Reshaping a minibinder against the flagellar secretion chaperone FliS

The binder covers a helical face of FliS from an unclassified Rickettsiales bacterium, where aromatic and aliphatic side chains lie among arginines and lysines. It has 77 residues and presents two helices joined by an aspartate-rich loop.

Target sequence: MYINKAKAIKKYNNTEISANLTKSSFEIVEAVLIELQRSMEIVSEISIQKKIEEKDRIRRNSNFSKACTAIYALQTSLDFEKGGSIATKLFQVYEFCRKQLIKAFTKKVVEGIKRAISTLNYIIIAWKELNGKNATN

Starting binder: NIKERFLKIFKRILEEFKEFLEELYEDFEDFLNDDDDDDDDDDDDKDEIRDDFKDALYNMYENMKKALIKIWKRLFQ

The two are predicted to dock like this:
């Protein structure tokens, strides 16, 4: 077993969960990406409120949890051996999402999370094109 | 024997997820303590944010456990 737990940069080496992505796997990744983006939008929207009511605090915390879980699933699903530089770039985007989520949660600063949401939109479009090609048979 | 193999896999998944949660908490503490004005707010505000973050982490861990139990029930009923 030559998996080393090291710094954040070496985390992408630990995400070699060997699953060749199939057609249904691409649809799962698309769904997780959309859930991540939606959850981040909700966290961003609530975090900028001057006074966060209890129901909104619960909703923010729930969507923060959903977003971070989605990031975990996306990062652990990356195949760096087959994906090469694309997998590395995606890992870095997900790291940016994670850090901006925490910043919005703790500092009520949402400029970065809005940039992350915009970046995710390009990724979602690319994944939809892949699924569209597979869905047409 | 099959049950023992799946228990091993589930325990490993939970341990790796726990490590991810620990990294989330470390990043959170770094952001919380890396304020350029360290006494802008009192310690009660930081404690409230800390409690909220811990609740979010607890929910993540419990939801992962529930997902694994659901898979277990489908496999072994």
């Amino acid at each position: 077993m030559y998996i080393n737990k090291a710094k954040a940069i070496k985390k992408y080496n630990n995400t070699e969960i060997s699953a060749n992505l199939t057609k249904s796997s691409f649809e799962i990744v698309e769904a997780v990406l959309i859930e991540l983006q939606r959850s981040m939008e909700i966290v961003s929207e609530i975090s900028i409120q001057k006074k966060i009511e209890e129901k909104d605090r619960i909703r923010r915390n729930s969507n923060f949890s959903k977003a971070c879980t989605a990031i975990y699933a996306l990062q652990t699903s990356l195949d760096f051996e087959k994906g090469g530089s694309i997998a590395t770039k995606l890992f870095q985007v997900y790291e940016f999402c994670r850090k901006q989520l925490i910043k919005a949660f703790t500092k009520k600063v949402v400029e970065g999370i809005k940039r992350a949401i915009s970046t995710l939109n390009y990724i979602i479009i690319a994944w939809k094109e892949l699924n569209g090609k597979n869905a047409t048979n | 024997n099959i049950k023992e193999r799946f228990l091993k896999i589930f325990k490993r998944i939970l341990e790796e997820f726990k490590e991810f949660l620990e990294e989330l908490y470390e990043d959170f503490e770094d952001f919380l303590n890396d304020d350029d004005d360290d006494d802008d707010d009192d310690d009660d505000d930081k404690d409230e944010i800390r409690d909220d973050f811990k609740d979010a982490l607890y929910n993540m861990y419990e939801n992962m456990k529930k997902a694994l139990i659901k898979i277990w029930k489908r496999l072994f009923q």

All structures and outcomes here are computed, so experiments might tell a different story. Each mutant is compared with the parent sequence, the best design up to that point. Substituted residues always belong to the binder, and the partners they touch belong to the target.

Problem 1. Ala56, in the second helix, rests on Phe64 and makes a backbone hydrogen bond to Ser65. Is valine in place of Ala56 a predicted improvement or a regression?

Solution. A large improvement, and this mutant becomes the parent sequence. Val56 loses the hydrogen bond but contacts Asn61, Phe64 and Phe105. Its branched side chain probably fills hydrophobic space that alanine leaves empty.

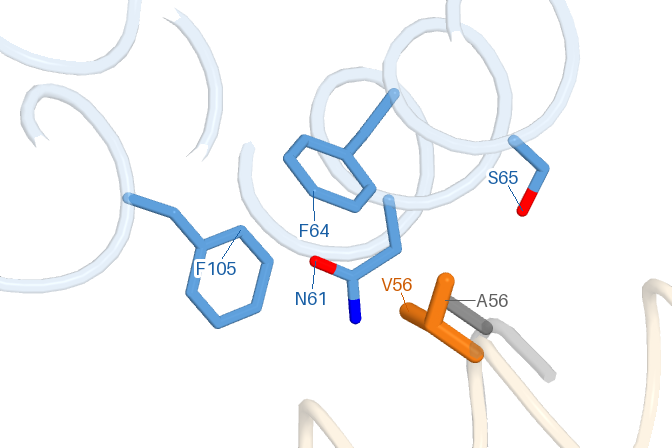
Valine in place of Ala56 near Asn61, Phe64, Ser65 and Phe105, with the old side chain gray, the new one orange and target residues blue. Dashes in these pictures mark polar contacts in a single prediction; the text goes by what most predictions agree on, which may be fewer bonds.

Problem 2. A mutant has arginine in place of Glu16, leucine in place of Phe20 and alanine in place of Val56. Glu16 grazes Tyr72, Phe20 lies against Cys68, Tyr72 and Arg98, and Val56 meets Asn61, Phe64 and Phe105. What is the predicted consequence for binding?

Solution. Decline, and a steep one. No reliable binding arrangement emerges. Giving up the valine probably contributes, but the other two substitutions may also matter.

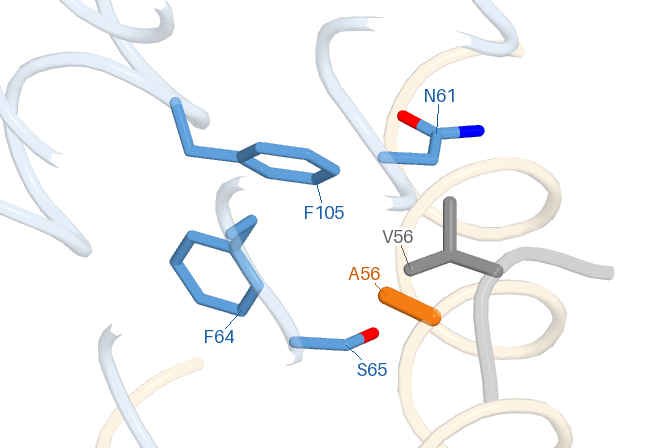
Alanine in place of Val56, with the target's Asn61, Phe64, Ser65 and Phe105.

Problem 3. Asp27, in the first helix, forms a salt bridge with Arg98. How would you characterise the modelled outcome of phenylalanine in place of Asp27?

Solution. Greatly impaired binding. The ring leans on Lys99 and Ile102, the binder shifts, and its Phe20 leaves Cys68. The new packing apparently cannot repay the lost charge pair.

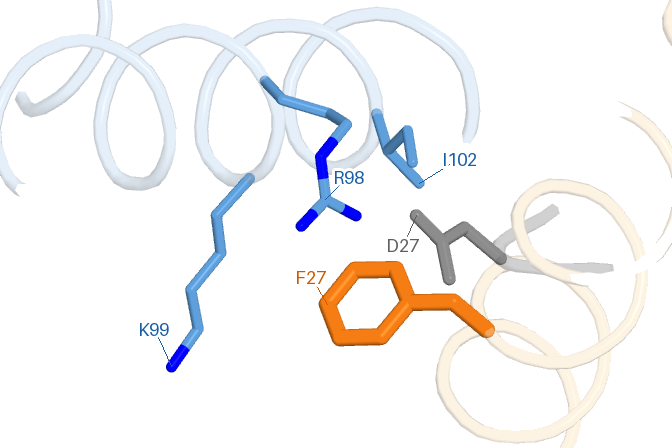
Phenylalanine in place of Asp27, with the target's Arg98, Lys99 and Ile102.

Problem 4. Suppose we put leucine in place of Phe17, glutamine in place of Phe31 and alanine in place of Ile49. Phe17 touches Tyr72 and Ile49 touches Phe105, while Phe31 covers Lys99, Ile102 and Lys103 and has a backbone hydrogen bond to Lys107. Is that a predicted upgrade?

Solution. No, a downgrade. The binder repositions, with Leu17 still on Tyr72 and Gln31 hydrogen bonding to the backbone of Lys99 and Lys103, but Ala49 hardly reaches Phe105. Lost hydrophobic surface may be the cost, though no one substitution can be blamed.

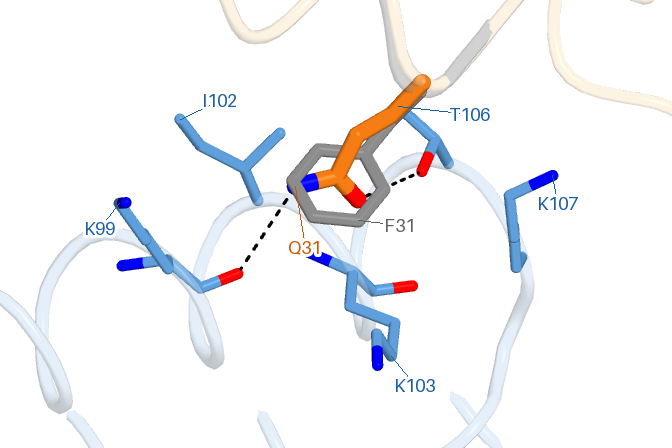
Glutamine in place of Phe31, with the target's Lys99, Ile102, Lys103, Thr106 and Lys107.

Problem 5. Take asparagine in place of Arg12, leucine in place of Phe31 and arginine in place of Met60. Arg12 has no steady partner, Phe31 sits as just described, and Met60 lies on Ser65 and Cys68. Is the target expected to gain a stronger partner?

Solution. No, a far weaker one, which the model cannot place with confidence. Pushing a charge into the uncharged site of Met60 is a plausible cause, but it is not tested alone.

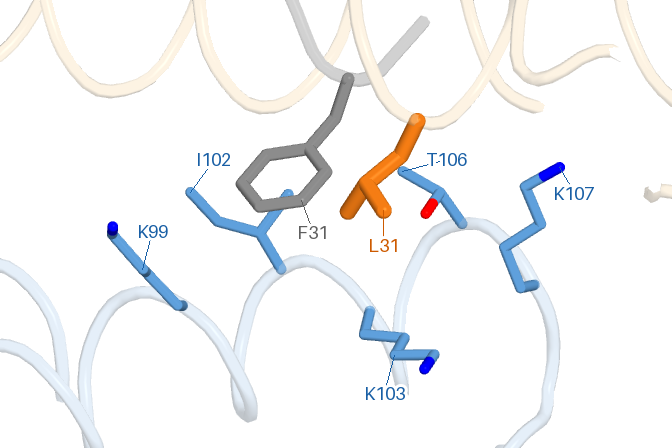
Leucine in place of Phe31, with the target's Lys99, Ile102, Lys103, Thr106 and Lys107.

Problem 6. Asp41, in the loop, makes no lasting target contact. With tyrosine in place of Asp41, how would the binder fare in the model?

Solution. About on par, so the parent sequence stays. Tyr41 hydrogen bonds to the backbone of Thr106, but such a peripheral bond may be worth little against competing water.

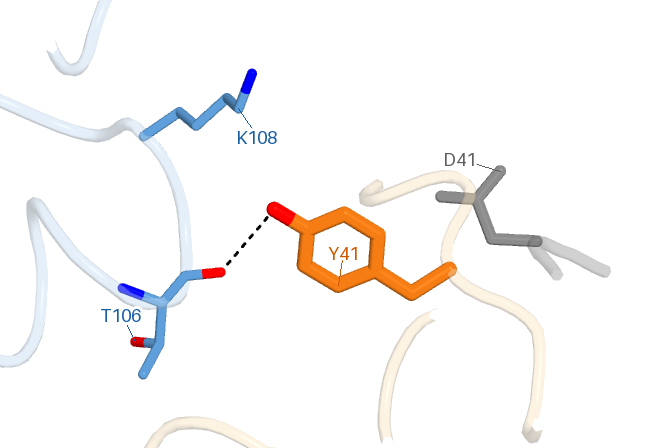
Tyrosine in place of Asp41, with the target's Thr106 and Lys108.

Problem 7. The loop's Asp35 pairs with Lys107, and Val56 sits against Asn61, Phe64 and Phe105. Are leucine in place of Asp35 and serine in place of Val56 together a predicted improvement or a regression?

Solution. A large regression. The binder moves, Leu35 merely rests on Lys107, and Ser56 only brushes Asn61, Phe64 and Ser65. This fits a need for nonpolar bulk at position 56, although the lost salt bridge could contribute.

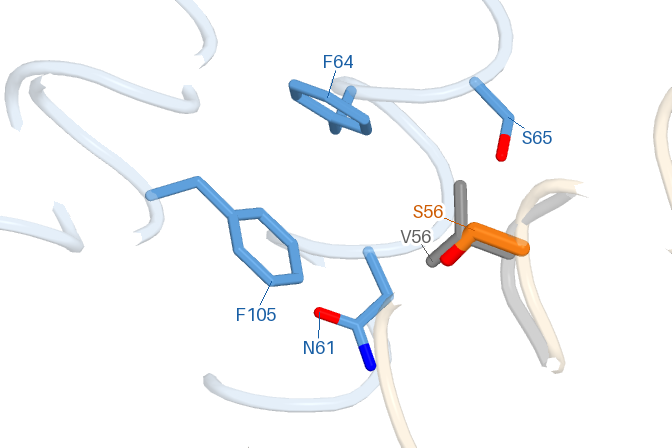
Serine in place of Val56, with the target's Asn61, Phe64, Ser65 and Phe105.

Problem 8. In the first helix, Leu24 contacts Cys68, Arg98 and Ile102, and Phe28 contacts Thr106. What verdict describes the predicted effect of serine in place of Leu24 with alanine in place of Phe28?

Solution. Improvement, and both substitutions enter the parent sequence. Ser24 hydrogen bonds to Arg98, while Ala28 scarcely touches Ile102 and Thr106. The binder shifts, bringing its Phe20 onto Ile71, Phe31 onto Lys107 and Leu32 onto Thr106. Smaller side chains may let the helix settle better, but the credit belongs to the pair.

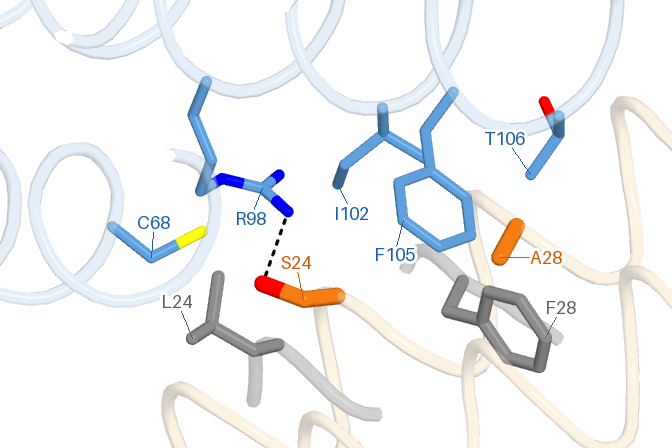
Serine in place of Leu24 and alanine in place of Phe28, with the target's Cys68, Arg98, Ile102, Phe105 and Thr106.

Problem 9. Phe17 lies against Tyr72. How would you characterise the computed outcome of isoleucine in place of Phe17?

Solution. Impaired binding. Ile17 still reaches Tyr72, but the binder moves and its Met60 trades Ser65 for Thr69. A flat ring probably matches the tyrosine better than a branched chain does.

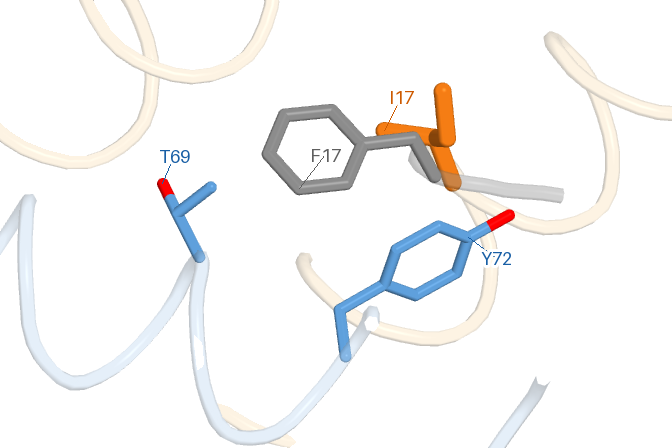
Isoleucine in place of Phe17, with the target's Thr69 and Tyr72.

Problem 10. Ile13 has a backbone hydrogen bond to Tyr72, and Asp34 a salt bridge with Lys107. Would methionine in place of Ile13 plus glutamate in place of Asp34 be a predicted upgrade?

Solution. No, more of a wash, and neither is kept. Met13 only skims Tyr72, and Glu34 retains the salt bridge. Both preserve their chemical character, which may explain the tolerance.

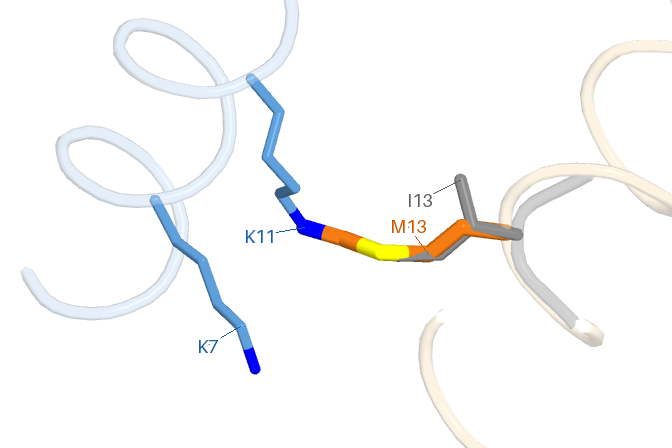
Methionine in place of Ile13, with the target's Lys7 and Lys11.

Problem 11. The loop's Asp39 has no stable target contact. Is valine in place of Asp39 expected to give the target a stronger partner?

Solution. No, an equivalent one, which is not adopted. Val39 finds no partner either, so its chemistry probably matters little.

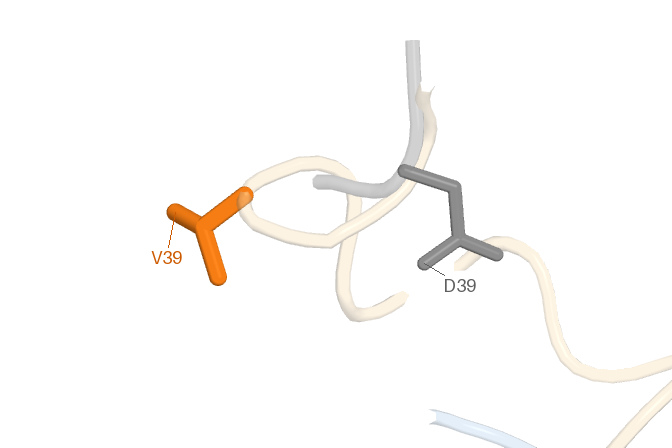
Valine in place of Asp39, with no target residue near enough to draw.

Problem 12. Consider lysine in place of Glu16, methionine in place of Phe20 and glutamate in place of Asp52. Glu16 grazes Tyr72, and Phe20 meets Cys68, Ile71, Tyr72 and Arg98. Asp52 pairs with Arg57 and Arg60, hydrogen bonds to Asn61 and touches Phe105. How would this mutant fare in the model?

Solution. Better, and it becomes the parent sequence. Lys16 lies along Tyr72, and Met20 keeps the old partners except Ile71. Glu52 retains the polar links and packs against Arg57, while the binder's Val56 gains contact with Phe105. Longer, flexible side chains may fit more comfortably, but their separate contributions are unknown.

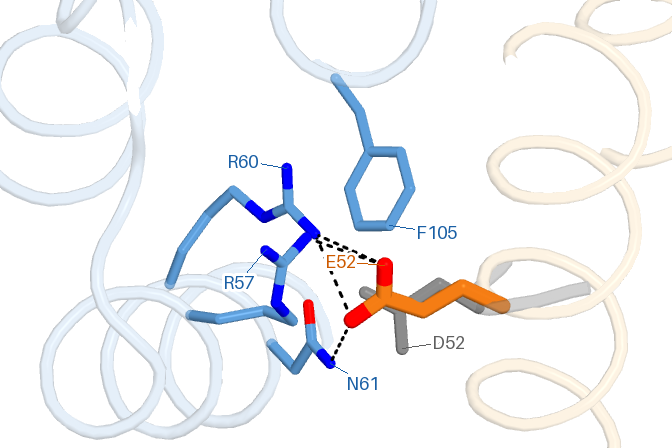
Glutamate in place of Asp52, with the target's Arg57, Arg60, Asn61 and Phe105.

Problem 13. Asp39 still lacks a steady partner. In this parent sequence, is valine in place of Asp39 a predicted improvement or a regression?

Solution. Neither, so it is left out. Val39 makes no lasting contact. The binder's Asp34 and Asp36 lose their salt bridges with Lys107, suggesting that these count for little.

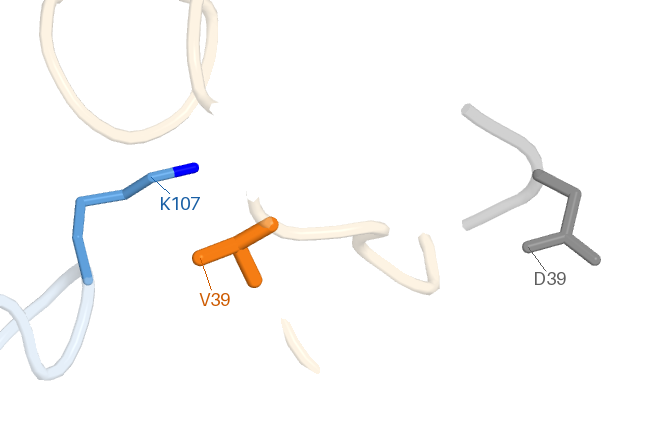
Valine in place of Asp39, with the target's Lys107.

Problem 14. Asp41 likewise has no regular partner. What predicted effect does tyrosine in place of Asp41 have now?

Solution. None, and the parent sequence stands. Tyr41 brushes Thr106, Lys107 and Lys108. The same two salt bridges disappear and the binder's Ile49 leaves Phe105, yet the contacts do not explain why this costs nothing.

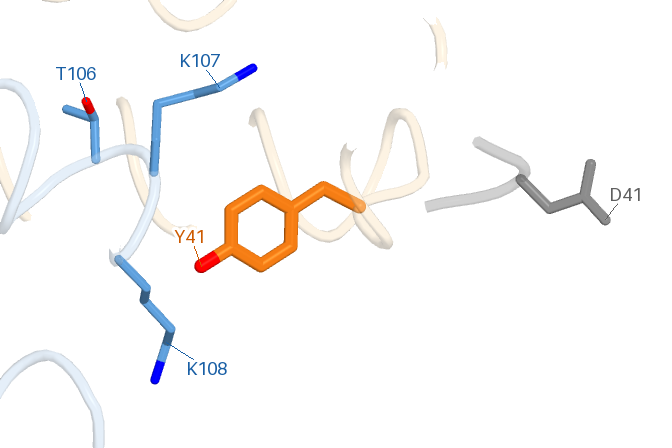
Tyrosine in place of Asp41, with the target's Thr106, Lys107 and Lys108.

Problem 15. Asp40, also in the loop, holds no steady contact. How would you characterise the modelled outcome of asparagine in place of Asp40?

Solution. Essentially unchanged binding, so aspartate stays. Asn40 does not engage the target either, and the charge here seems dispensable.

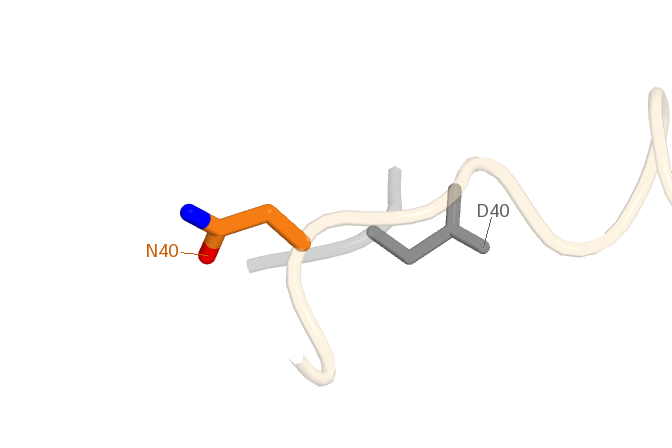
Asparagine in place of Asp40, with no target residue near enough to draw.

Problem 16. Phe17 rests on Tyr72, and Ala28 lightly touches Ile102 and Thr106. Would tyrosine in place of Phe17 with proline in place of Ala28 be a predicted upgrade?

Solution. No, a severe downgrade, with no dependable placement on the target. Proline cannot donate a backbone hydrogen bond and may disrupt the first helix, though the added hydroxyl could also interfere.

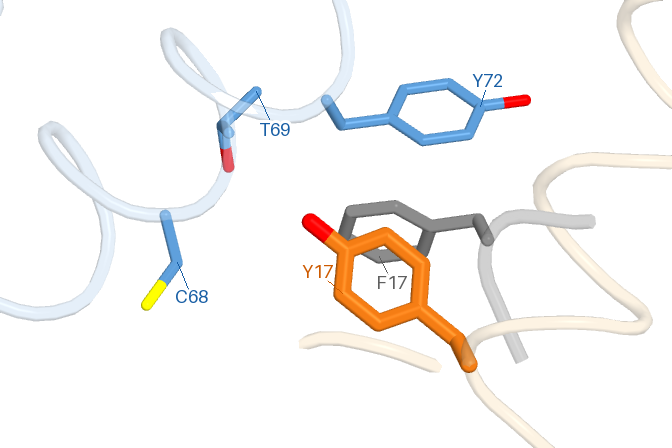
Tyrosine in place of Phe17, with the target's Cys68, Thr69 and Tyr72.

The best design overall is the mutant from Problem 12, carrying Lys16, Met20, Ser24, Ala28, Glu52 and Val56. Its interface is modelled with confidence, and it is predicted to bind far better than the starting binder.

Final binder: NIKERFLKIFKRILEKFKEMLEESYEDAEDFLNDDDDDDDDDDDDKDEIRDEFKDVLYNMYENMKKALIKIWKRLFQ

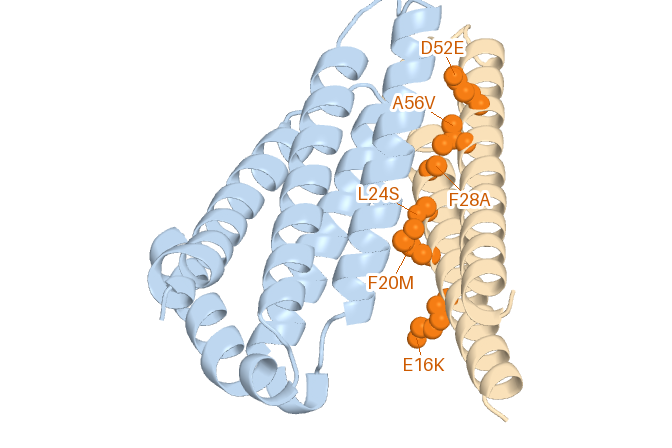
The final complex, with the target pale blue, the binder pale orange and side chains that differ from the start as orange spheres.

For this target, the predictions favor a nonpolar core with acidic partners for its arginines. The clearest gain is valine at binder position 56, against the target's Phe64 and Phe105, which the binder's Phe53 also covers. The target's Tyr72 is well served by phenylalanine at 17, with Lys16 and Met20 nearby. Its Arg98 suits aspartate at 27, and its Arg57 and Arg60 suit an acid at 52. Small residues at 24 and 28 are favored as a pair. Phe31 and Met60 are worth retaining, although they are only altered alongside other positions.

The predictions argue against alanine or serine at 56, isoleucine at 17 and phenylalanine at 27 and, less certainly, arginine at 60 or proline within the first helix. The substitutions tried at loop positions 39 to 41 offer no predicted gain.